Scientist: The target is a cupin domain-containing protein, or possibly one domain of it: MAQEYIKFNDTIIHQPDEFSESFASTSTNDSGRTQDGVAHNTFMFTVENFSFKATHMHPWESAQIMQMIVGQQRFKAHYFSPYYGAWRDDYFYVSQGSISAKTLELGAEDLTDLSFNMICINPL

The starting design is an 89-residue minibinder: SKLSDEQWERLLDIARQLVERGEDPDQVNLVFKIVLLALEADRDMPREDKRRYARRLLEIIEEYLRDNPDVPQREEMEAMIRRLRRLIS

The two are predicted to dock like this:
């Protein structure tokens, strides 16, 4: 049976230890409050959000991920979507402030960790 | 498994952009560390290429410290400069 792997930009990256789905939903109210006192809800959309955490990476594996997610408007991910119940491709961006590393011990090549939130650009 | 020349150029461009945009010093420091660690780990890179990339990162860090003398990560960045100088030598 063939094994599926998470890919960024069609490249298999170091597989994460955590890849947890959540959702972001947005309602916009164009006018807030009108003179007649009626609230207007004109738009709502929901996107998939994933918390990505990978550990025990070689430094070049971390660098490979970073050059795909930092300063990019979007990247392609091949991933399992619990919402769709299937492996699929879609485009994501990373929330810039969400990128963190757990350990900064230099000289321990296998201990580079990264975590970040990746947000689908396309609504459900 | 290891990075192409194009990927190295992109990493260094990202580091420069983060510095120029005045990004959070923690994010700047993270990128500096990742580039340094990847340089040190790549045993197959030709020596002249390793020296060239190390010199470019060194210049970016030195410029950053000149423009940001009180950055909390100063000592850590100075340690990275010393490691880069060893790669260049």
């Amino acid at each position: 049976m063939a094994q599926e792997y998470i890919k960024f930009n069609d490249t298999i990256i170091h597989q994460p230890d955590e890849f947890s789905e959540s959702f972001a939903s947005t309602s916009t109210n164009d006018s807030g409050r009108t003179q007649d006192g009626v609230a207007h809800n004109t738009f709502m959309f929901t996107v998939e959000n994933f918390s990505f955490k990978a550990t025990h990476m070689h430094p070049w594996e971390s660098a490979q991920i970073m050059q795909m997610i930092v300063g990019q408007q979007r990247f392609k991910a091949h991933y399992f979507s619990p919402y769709y119940g299937a492996w699929r491709d879609d485009y994501f961006y990373v929330s810039q402030g969400s990128i963190s590393a757990k350990t900064l011990e230099l000289g321990a090549e296998d201990l580079t960790d990264l975590s970040f939130n990746m947000i689908c650009i396309n609504p459900l | 498994s290891k990075l192409s020349d194009e990927q190295w150029e992109r990493l260094l461009d990202i580091a420069r952009q983060l510095v120029e945009r005045g990004e959070d010093p923690d994010q700047v420091n993270l990128v500096f560390k990742i580039v340094l660690l990847a340089l040190e780990a790549d045993r197959d890179m030709p020596r002249e290429d390793k020296r060239r990339y190390a010199r470019r990162l060194l210049e970016i860090i030195e410029e950053y410290l000149r423009d940001n003398p009180d950055v909390p990560q100063r000592e850590e960045m100075e340690a990275m400069i010393r490691r880069l100088r060893r790669l260049i030598s």

Where do they meet?

Colleague: Mainly along the target's helical stretch from P59 to Q67, plus nearby V70, I99 and L106. The binder's first three residues lie against target W60 and Q64, its helix 1 covers A63, Q67 and V70, and its helix 2 runs from I99 past M66 to P59. All structures and outcomes here are computed, not measured in experiments.

Scientist: In the binder, L3 touches target Q64, L37 touches target P59 and L106, and E76 has no steady partner. Is L3F+L37K+E76A a predicted gain or loss for binding?

Colleague: Seemingly a large loss, with no reliable bound arrangement. Putting a charge into L37's nonpolar contact may be responsible, but the mutations aren't separated.

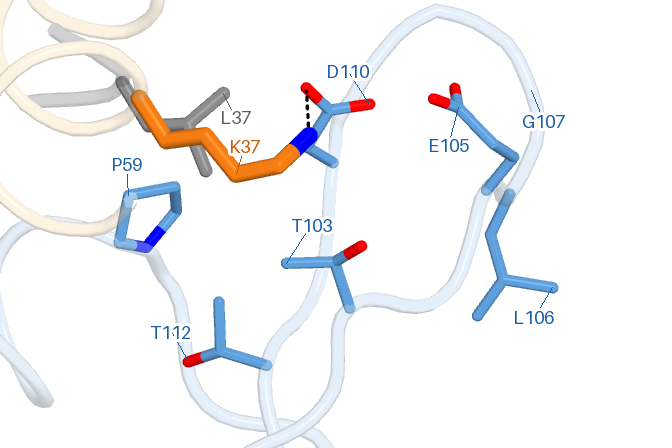
L37K near target P59, L106 and D110, with the old side chain gray, the new one orange and target residues blue. Each close-up shows one of several predicted models, with close polar atoms joined by dashes; the text follows the consensus of the predictions, so the two can differ.

Scientist: Binder R10 hydrogen-bonds to target Q67, and binder R83 grazes target L106 and G107, near L37's contacts. Would R10V+L37I+R83K help or hurt the modelled interaction?

Colleague: Hurt, badly, and the binder can't be placed with confidence. Valine can't make R10's side-chain hydrogen bond, which may contribute.

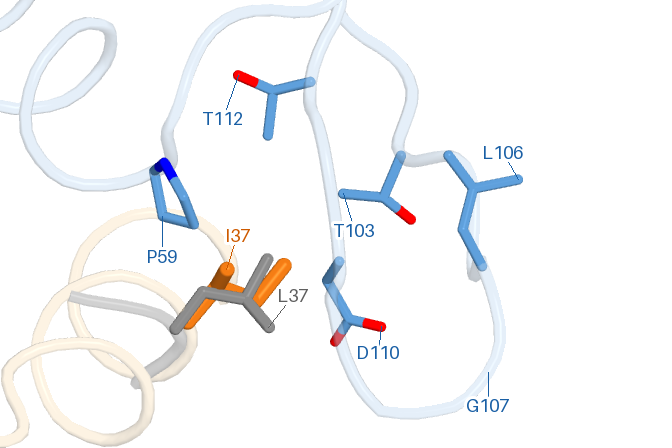
L37I near target P59, T103 and L106.

Scientist: Binder L30 rests on target M66 and I99. Is the interaction likely to be reinforced by L30F?

Colleague: No, it's predicted to stay about as is. The binder shifts and F30 meets target G97, S98 and L114, but binder Q27 loses its hydrogen bond to the target's I99 backbone, and binder K33 stops packing against target L104. The changes may cancel, and the start remains the incumbent, our best so far.

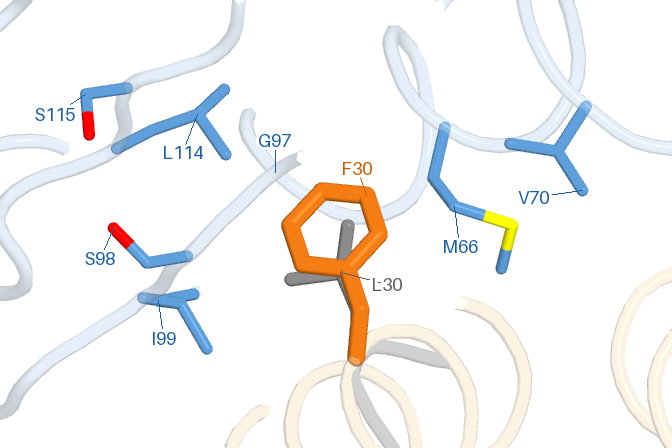
L30F near target G97, S98 and L114, with the old binder laid onto the new pose.

Scientist: Binder I34 sits against target S62, A63 and M66, while R10 holds target Q67 and L37 covers target P59. Briefly: R10M+I34M+L37F and predicted binding?

Colleague: Impairs it severely, leaving no dependable pose. Longer or bulkier side chains may crowd helix 2's contact face, though R10's hydrogen bond is removed too.

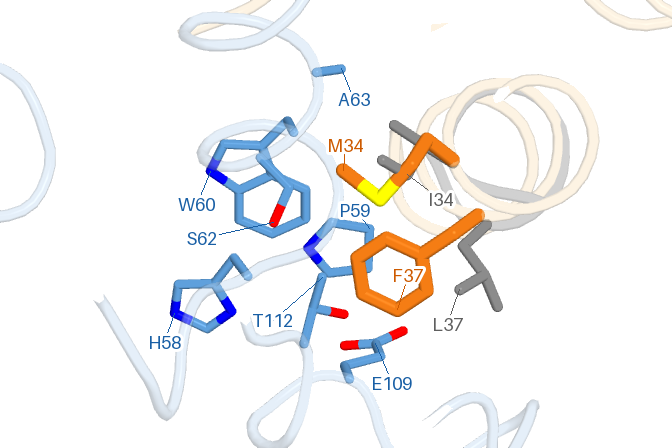
I34M+L37F near target P59, S62 and A63, with the variant laid onto the earlier pose.

Scientist: Take R10 and I34 again, plus binder R21, which brushes target Q96. Is computed binding gained or reduced with R10Q+R21T+I34L?

Colleague: Reduced. Q10 only grazes target Q67, T21 has no steady partner, and L34 trades target S62 and A63 for T112, keeping M66. The binder shifts, parting its I14 from target V70 and breaking its Q27 hydrogen bond, which plausibly adds to the cost.

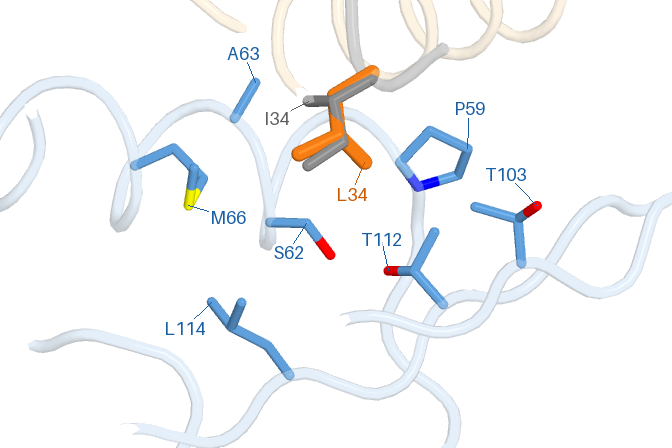
I34L near target A63, M66 and T112.

Scientist: Binder E40, on helix 2, makes no lasting target contact. Does E40A bring stronger predicted binding than the incumbent's?

Colleague: Yes, stronger binding is predicted, and E40A is carried forward. A40 has no steady contact either, but binder L30 gains target A101, and binder K33 and L37 gain target T103, with K33 leaving L104. The effect seems indirect, perhaps from alanine's helix preference or the removal of a charge.

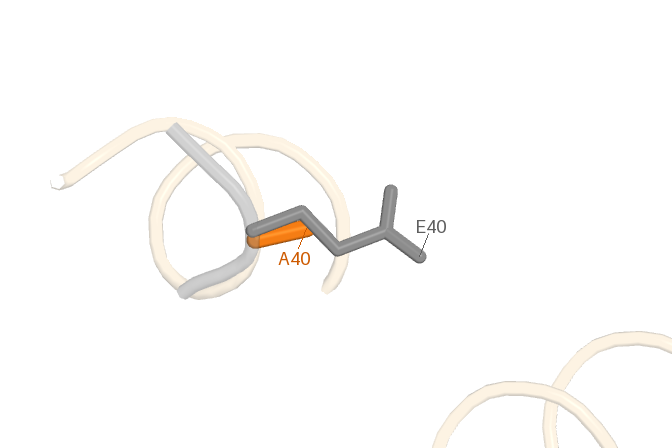
E40A, with no target residue close enough to be drawn.

Scientist: Binder L3 now touches target W60 and Q64, L18 touches target V70, and A41 touches target P59 and W60. Is L3Q+L18Q+A41K an expected gain or loss?

Colleague: Seemingly a large loss. Q3 hydrogen-bonds to target W60 and K41 forms a salt bridge with target D110, but Q18 hardly reaches V70 and binder K2 leaves W60. The polar links probably don't repay the lost nonpolar packing.

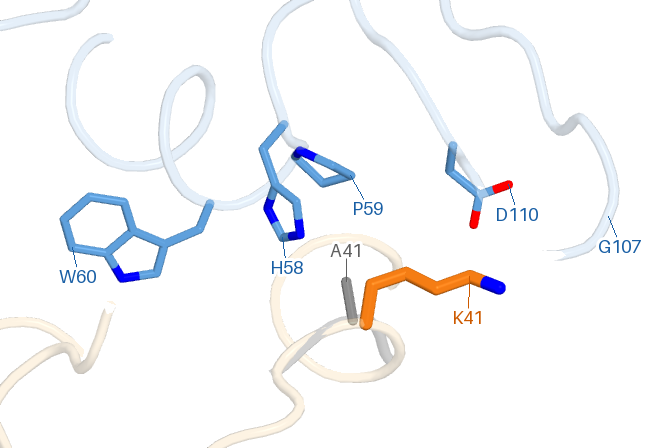
A41K near target P59, W60 and D110.

Scientist: Binder K33 lies on target T103, I34 on the target helix, and L37 on target P59, T103 and D110. Would K33D+I34D+L37I help or hurt?

Colleague: Hurt, greatly, by prediction, and no trustworthy pose emerges. Burying aspartate at 34 is a plausible cause, since a charged group gives up its water at a high cost.

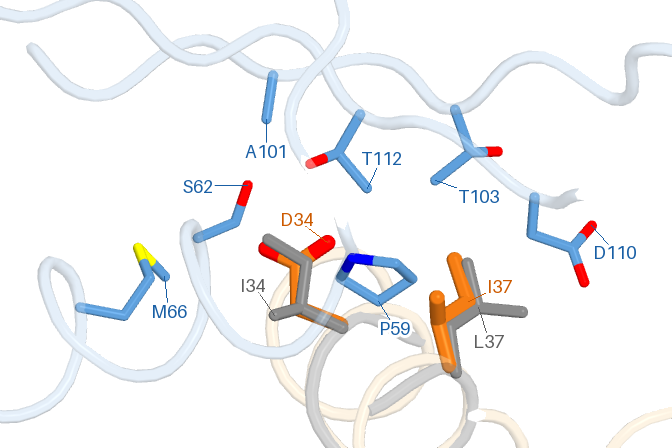
I34D+L37I near target P59, M66 and T103, with the variant laid onto the earlier pose.

Scientist: With E40A in place, binder L30 contacts target M66 and A101. Is L30F likely to reinforce the interaction here?

Colleague: No, it's predicted to undermine it. F30 keeps only M66, suggesting that the ring finds no snug fit in this setting.

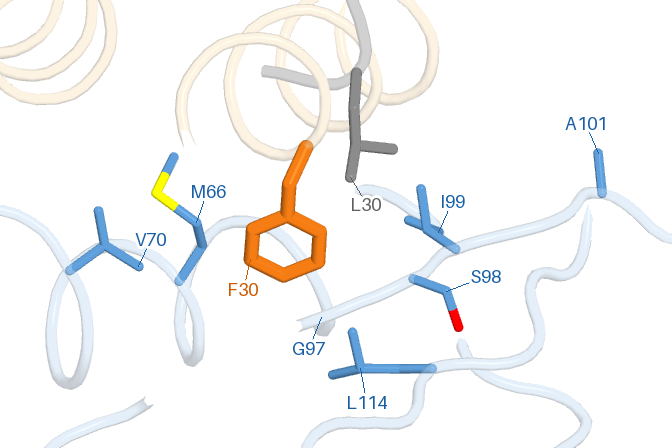
L30F near target M66, I99 and A101.

Scientist: Binder A38 faces target P59 and W60, beside L37 on P59, while R10 bonds to target Q67. Briefly: R10H+L37Y+A38M and modelled binding?

Colleague: Impairs it sharply. The placement is uncertain, so crowding around P59 by two larger side chains is only a guess.

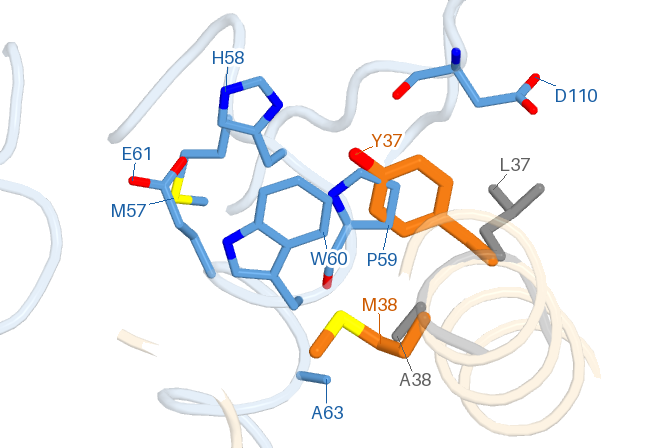
L37Y+A38M near target P59 and W60, with the variant laid onto the earlier pose.

Scientist: E23, in a binder loop, just skims target Q96. Is predicted binding gained or reduced with E23L?

Colleague: Reduced, by a lot. L23 has no steady target contact, and so small a change in contacts doesn't explain the drop.

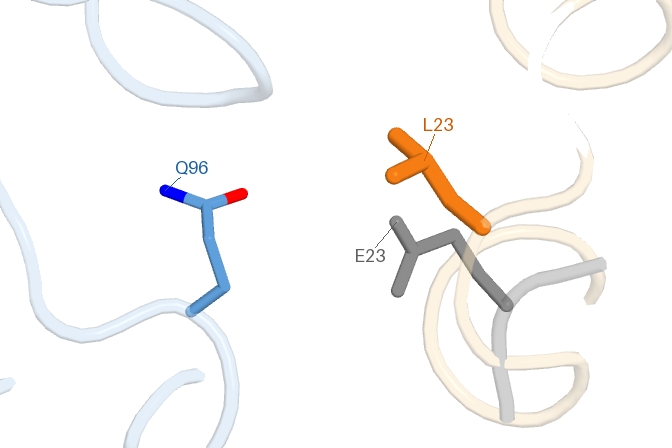
E23L near target Q96.

Scientist: Back to binder A41, against target P59 and W60. Does A41K alone bring stronger computed binding than the incumbent's?

Colleague: No, it roughly matches, and the incumbent stays. K41 lies against target W60 and D110 and hydrogen-bonds to the target's A108 backbone, while binder I34 swaps target M66 for T112. Since lysine is tolerated alone, the loss with L3Q+L18Q+A41K probably involves one or both leucine replacements.

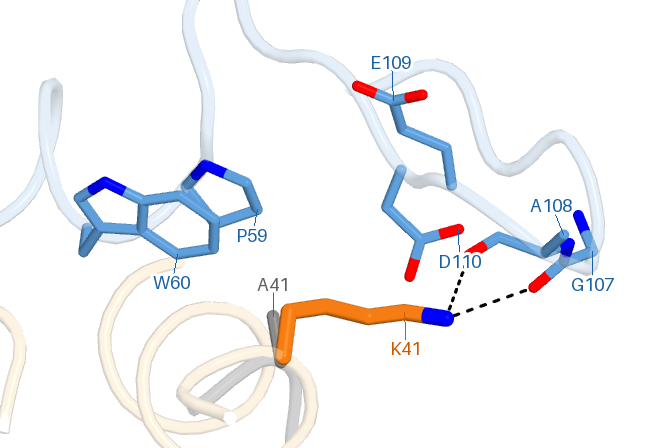
A41K near target W60, A108 and D110.

Scientist: Binder Q7 grazes target Q64 and Q67, L11 rests on target A63 and Q67, and K33 on target T103. Is Q7I+L11I+K33M a predicted gain or loss?

Colleague: Seemingly a heavy loss, without a credible docked structure. Isoleucine branches close to the backbone and may fit helix 1 poorly, but no single mutation can be blamed.

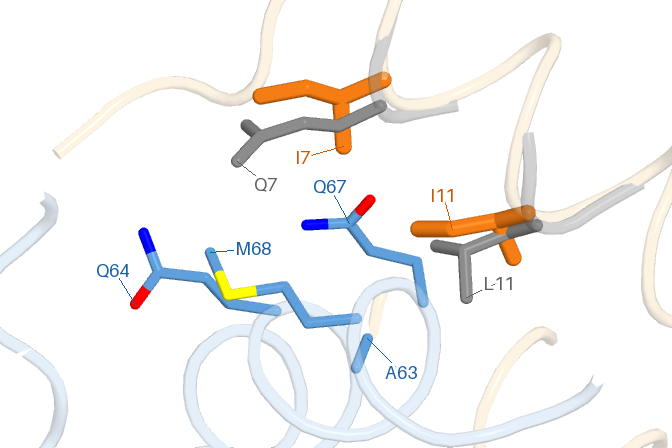
Q7I+L11I near target A63, Q64 and Q67, with the variant laid onto the earlier pose.

Scientist: Would L11F alone, at that same contact with target A63 and Q67, help or hurt?

Colleague: Hurt, and the predicted loss is large. F11 adds target M66, and binder Q7 gains a backbone hydrogen bond with Q67, but binder R10 loses its bond to Q67 and binder I14 leaves target V70. The ring may disturb how its neighbours sit.

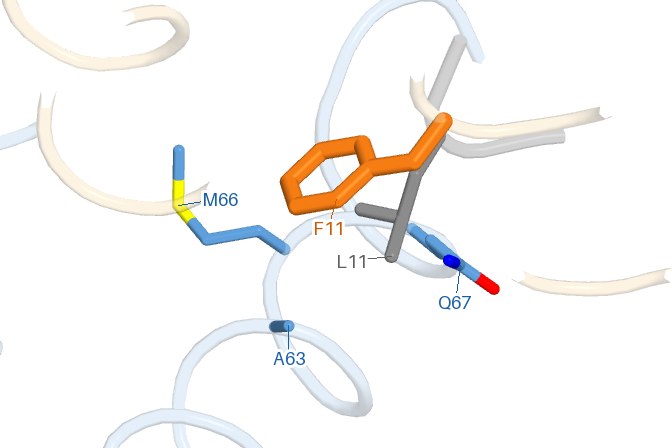
L11F near target A63, M66 and Q67.

Scientist: Binder K2 leans on target W60, E23 skims target Q96, and A38 meets target P59 and W60. Is K2E+E23Q+A38L likely to reinforce the interaction?

Colleague: No, it's expected to undermine it severely, and no clear pose appears. Leucine may be too big at 38, as methionine may be, though E23L shows that position 23 is also sensitive.

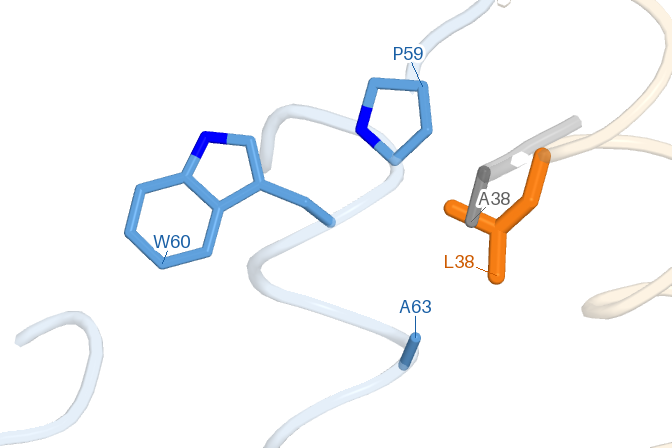
A38L near target P59, W60 and A63.

Scientist: On binder helix 2, D26 has no steady partner, L30 touches target M66 and A101, and I34 touches target S62, A63 and M66. Briefly: D26N+L30F+I34T and predicted binding?

Colleague: Improves it, making this the incumbent. The binder shifts, and F30 nestles among target M66, V70, G97, S98, I99 and L114. T34 meets target A63, M66 and I99, and N26 brushes G97. Binder K33 leaves target T103 and hydrogen-bonds to the I99 backbone, while binder L37 leaves target P59 and T103. L30F alone gives no gain, so perhaps the smaller threonine lets the ring settle, but its role can't be separated from N26's.

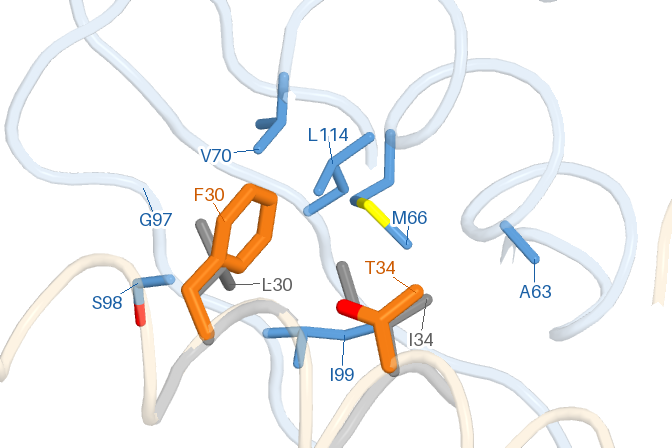
L30F+I34T near target M66, I99 and L114, with the old binder laid onto the new pose.

Scientist: Binder V31 now touches target M66 and V70, R43 forms a salt bridge with target D110, and K2 still meets target W60. Is modelled binding gained or reduced with K2F+V31I+R43Y?

Colleague: Greatly reduced, with no convincing placement. Tyrosine can't keep the salt bridge and isoleucine may crowd M66, though neither is isolated.

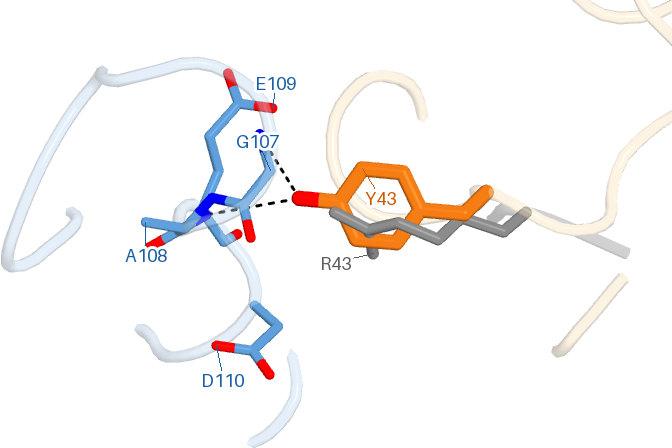
R43Y near target A108, E109 and D110.

Scientist: Binder L3 covers target W60 and Q64, Q7 grazes target Q64 and Q67, and L37 now lies on target I99, A101 and T112. Does L3V+Q7E+L37F bring stronger predicted binding than the incumbent's?

Colleague: No, it's predicted to be far weaker. V3 loses Q64, E7 still only grazes, and F37 adds target S100. Binder R10 stops packing against Q67, and binder Q27 leaves target V70. Those losses may outweigh the ring's extra contact.

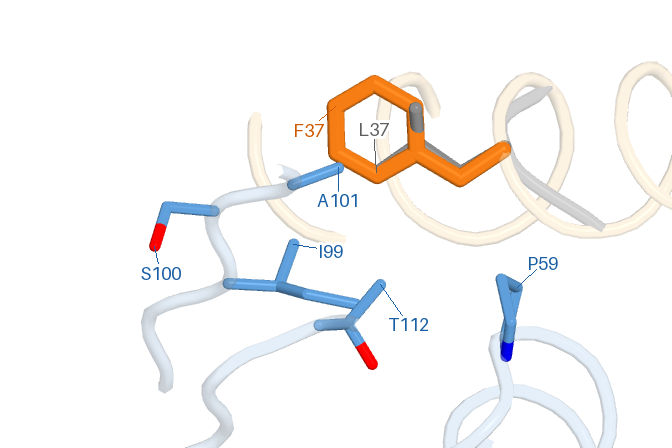
L37F near target I99, S100, A101 and T112.

Scientist: Binder Q27 rests against target V70 in the incumbent. Is Q27M an expected gain or loss for binding?

Colleague: Seemingly a gain, and it's kept. M27 lies along target V94, S95 and Q96, and binder N26 gains a hydrogen bond to the target's G97 backbone. Flexible, nonpolar methionine probably fits this surface and helps seat its neighbour.

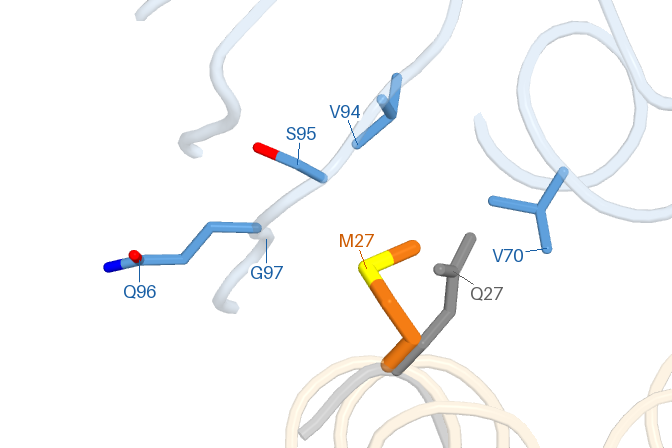
Q27M near target V70, V94, S95 and Q96.

Scientist: Which design comes out best overall?

Colleague: The one carrying D26N+Q27M+L30F+I34T+E40A, predicted to be far better than the start, with a confidently modelled interface: SKLSDEQWERLLDIARQLVERGEDPNMVNFVFKTVLLALAADRDMPREDKRRYARRLLEIIEEYLRDNPDVPQREEMEAMIRRLRRLIS

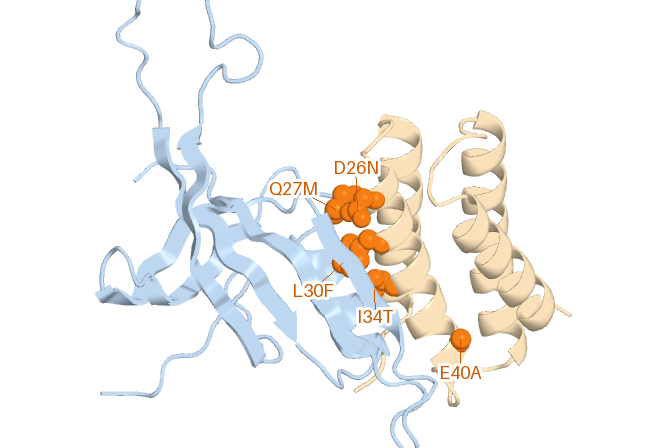
The whole final complex, with the target pale blue, the binder pale orange and side chains that differ from the start as orange spheres.

Scientist: So what does this target want from a binder?

Colleague: The predictions favor a mostly nonpolar face spanning the target's helix and its strand around I99. On binder helix 2, that means methionine at 27, phenylalanine at 30 when accompanied by N26 and T34, valine at 31 and leucine at 37. Polar N26 and K33 supply hydrogen bonds to the strand's backbone. Alanine suits 38, against target P59, and beats glutamate at 40, while 41 accepts alanine or lysine. Binder residues 1 to 3 cover target W60, and aliphatic L11, I14 and L18 follow the target from A63 to G71.

The predictions disfavor phenylalanine at binder 11 and leucine at 23, and give no reward for L30F alone. With less certainty, because these mutations come in combinations, they also argue against charge at 34, bulk at 38, and replacing L3, R10, L18 or L37.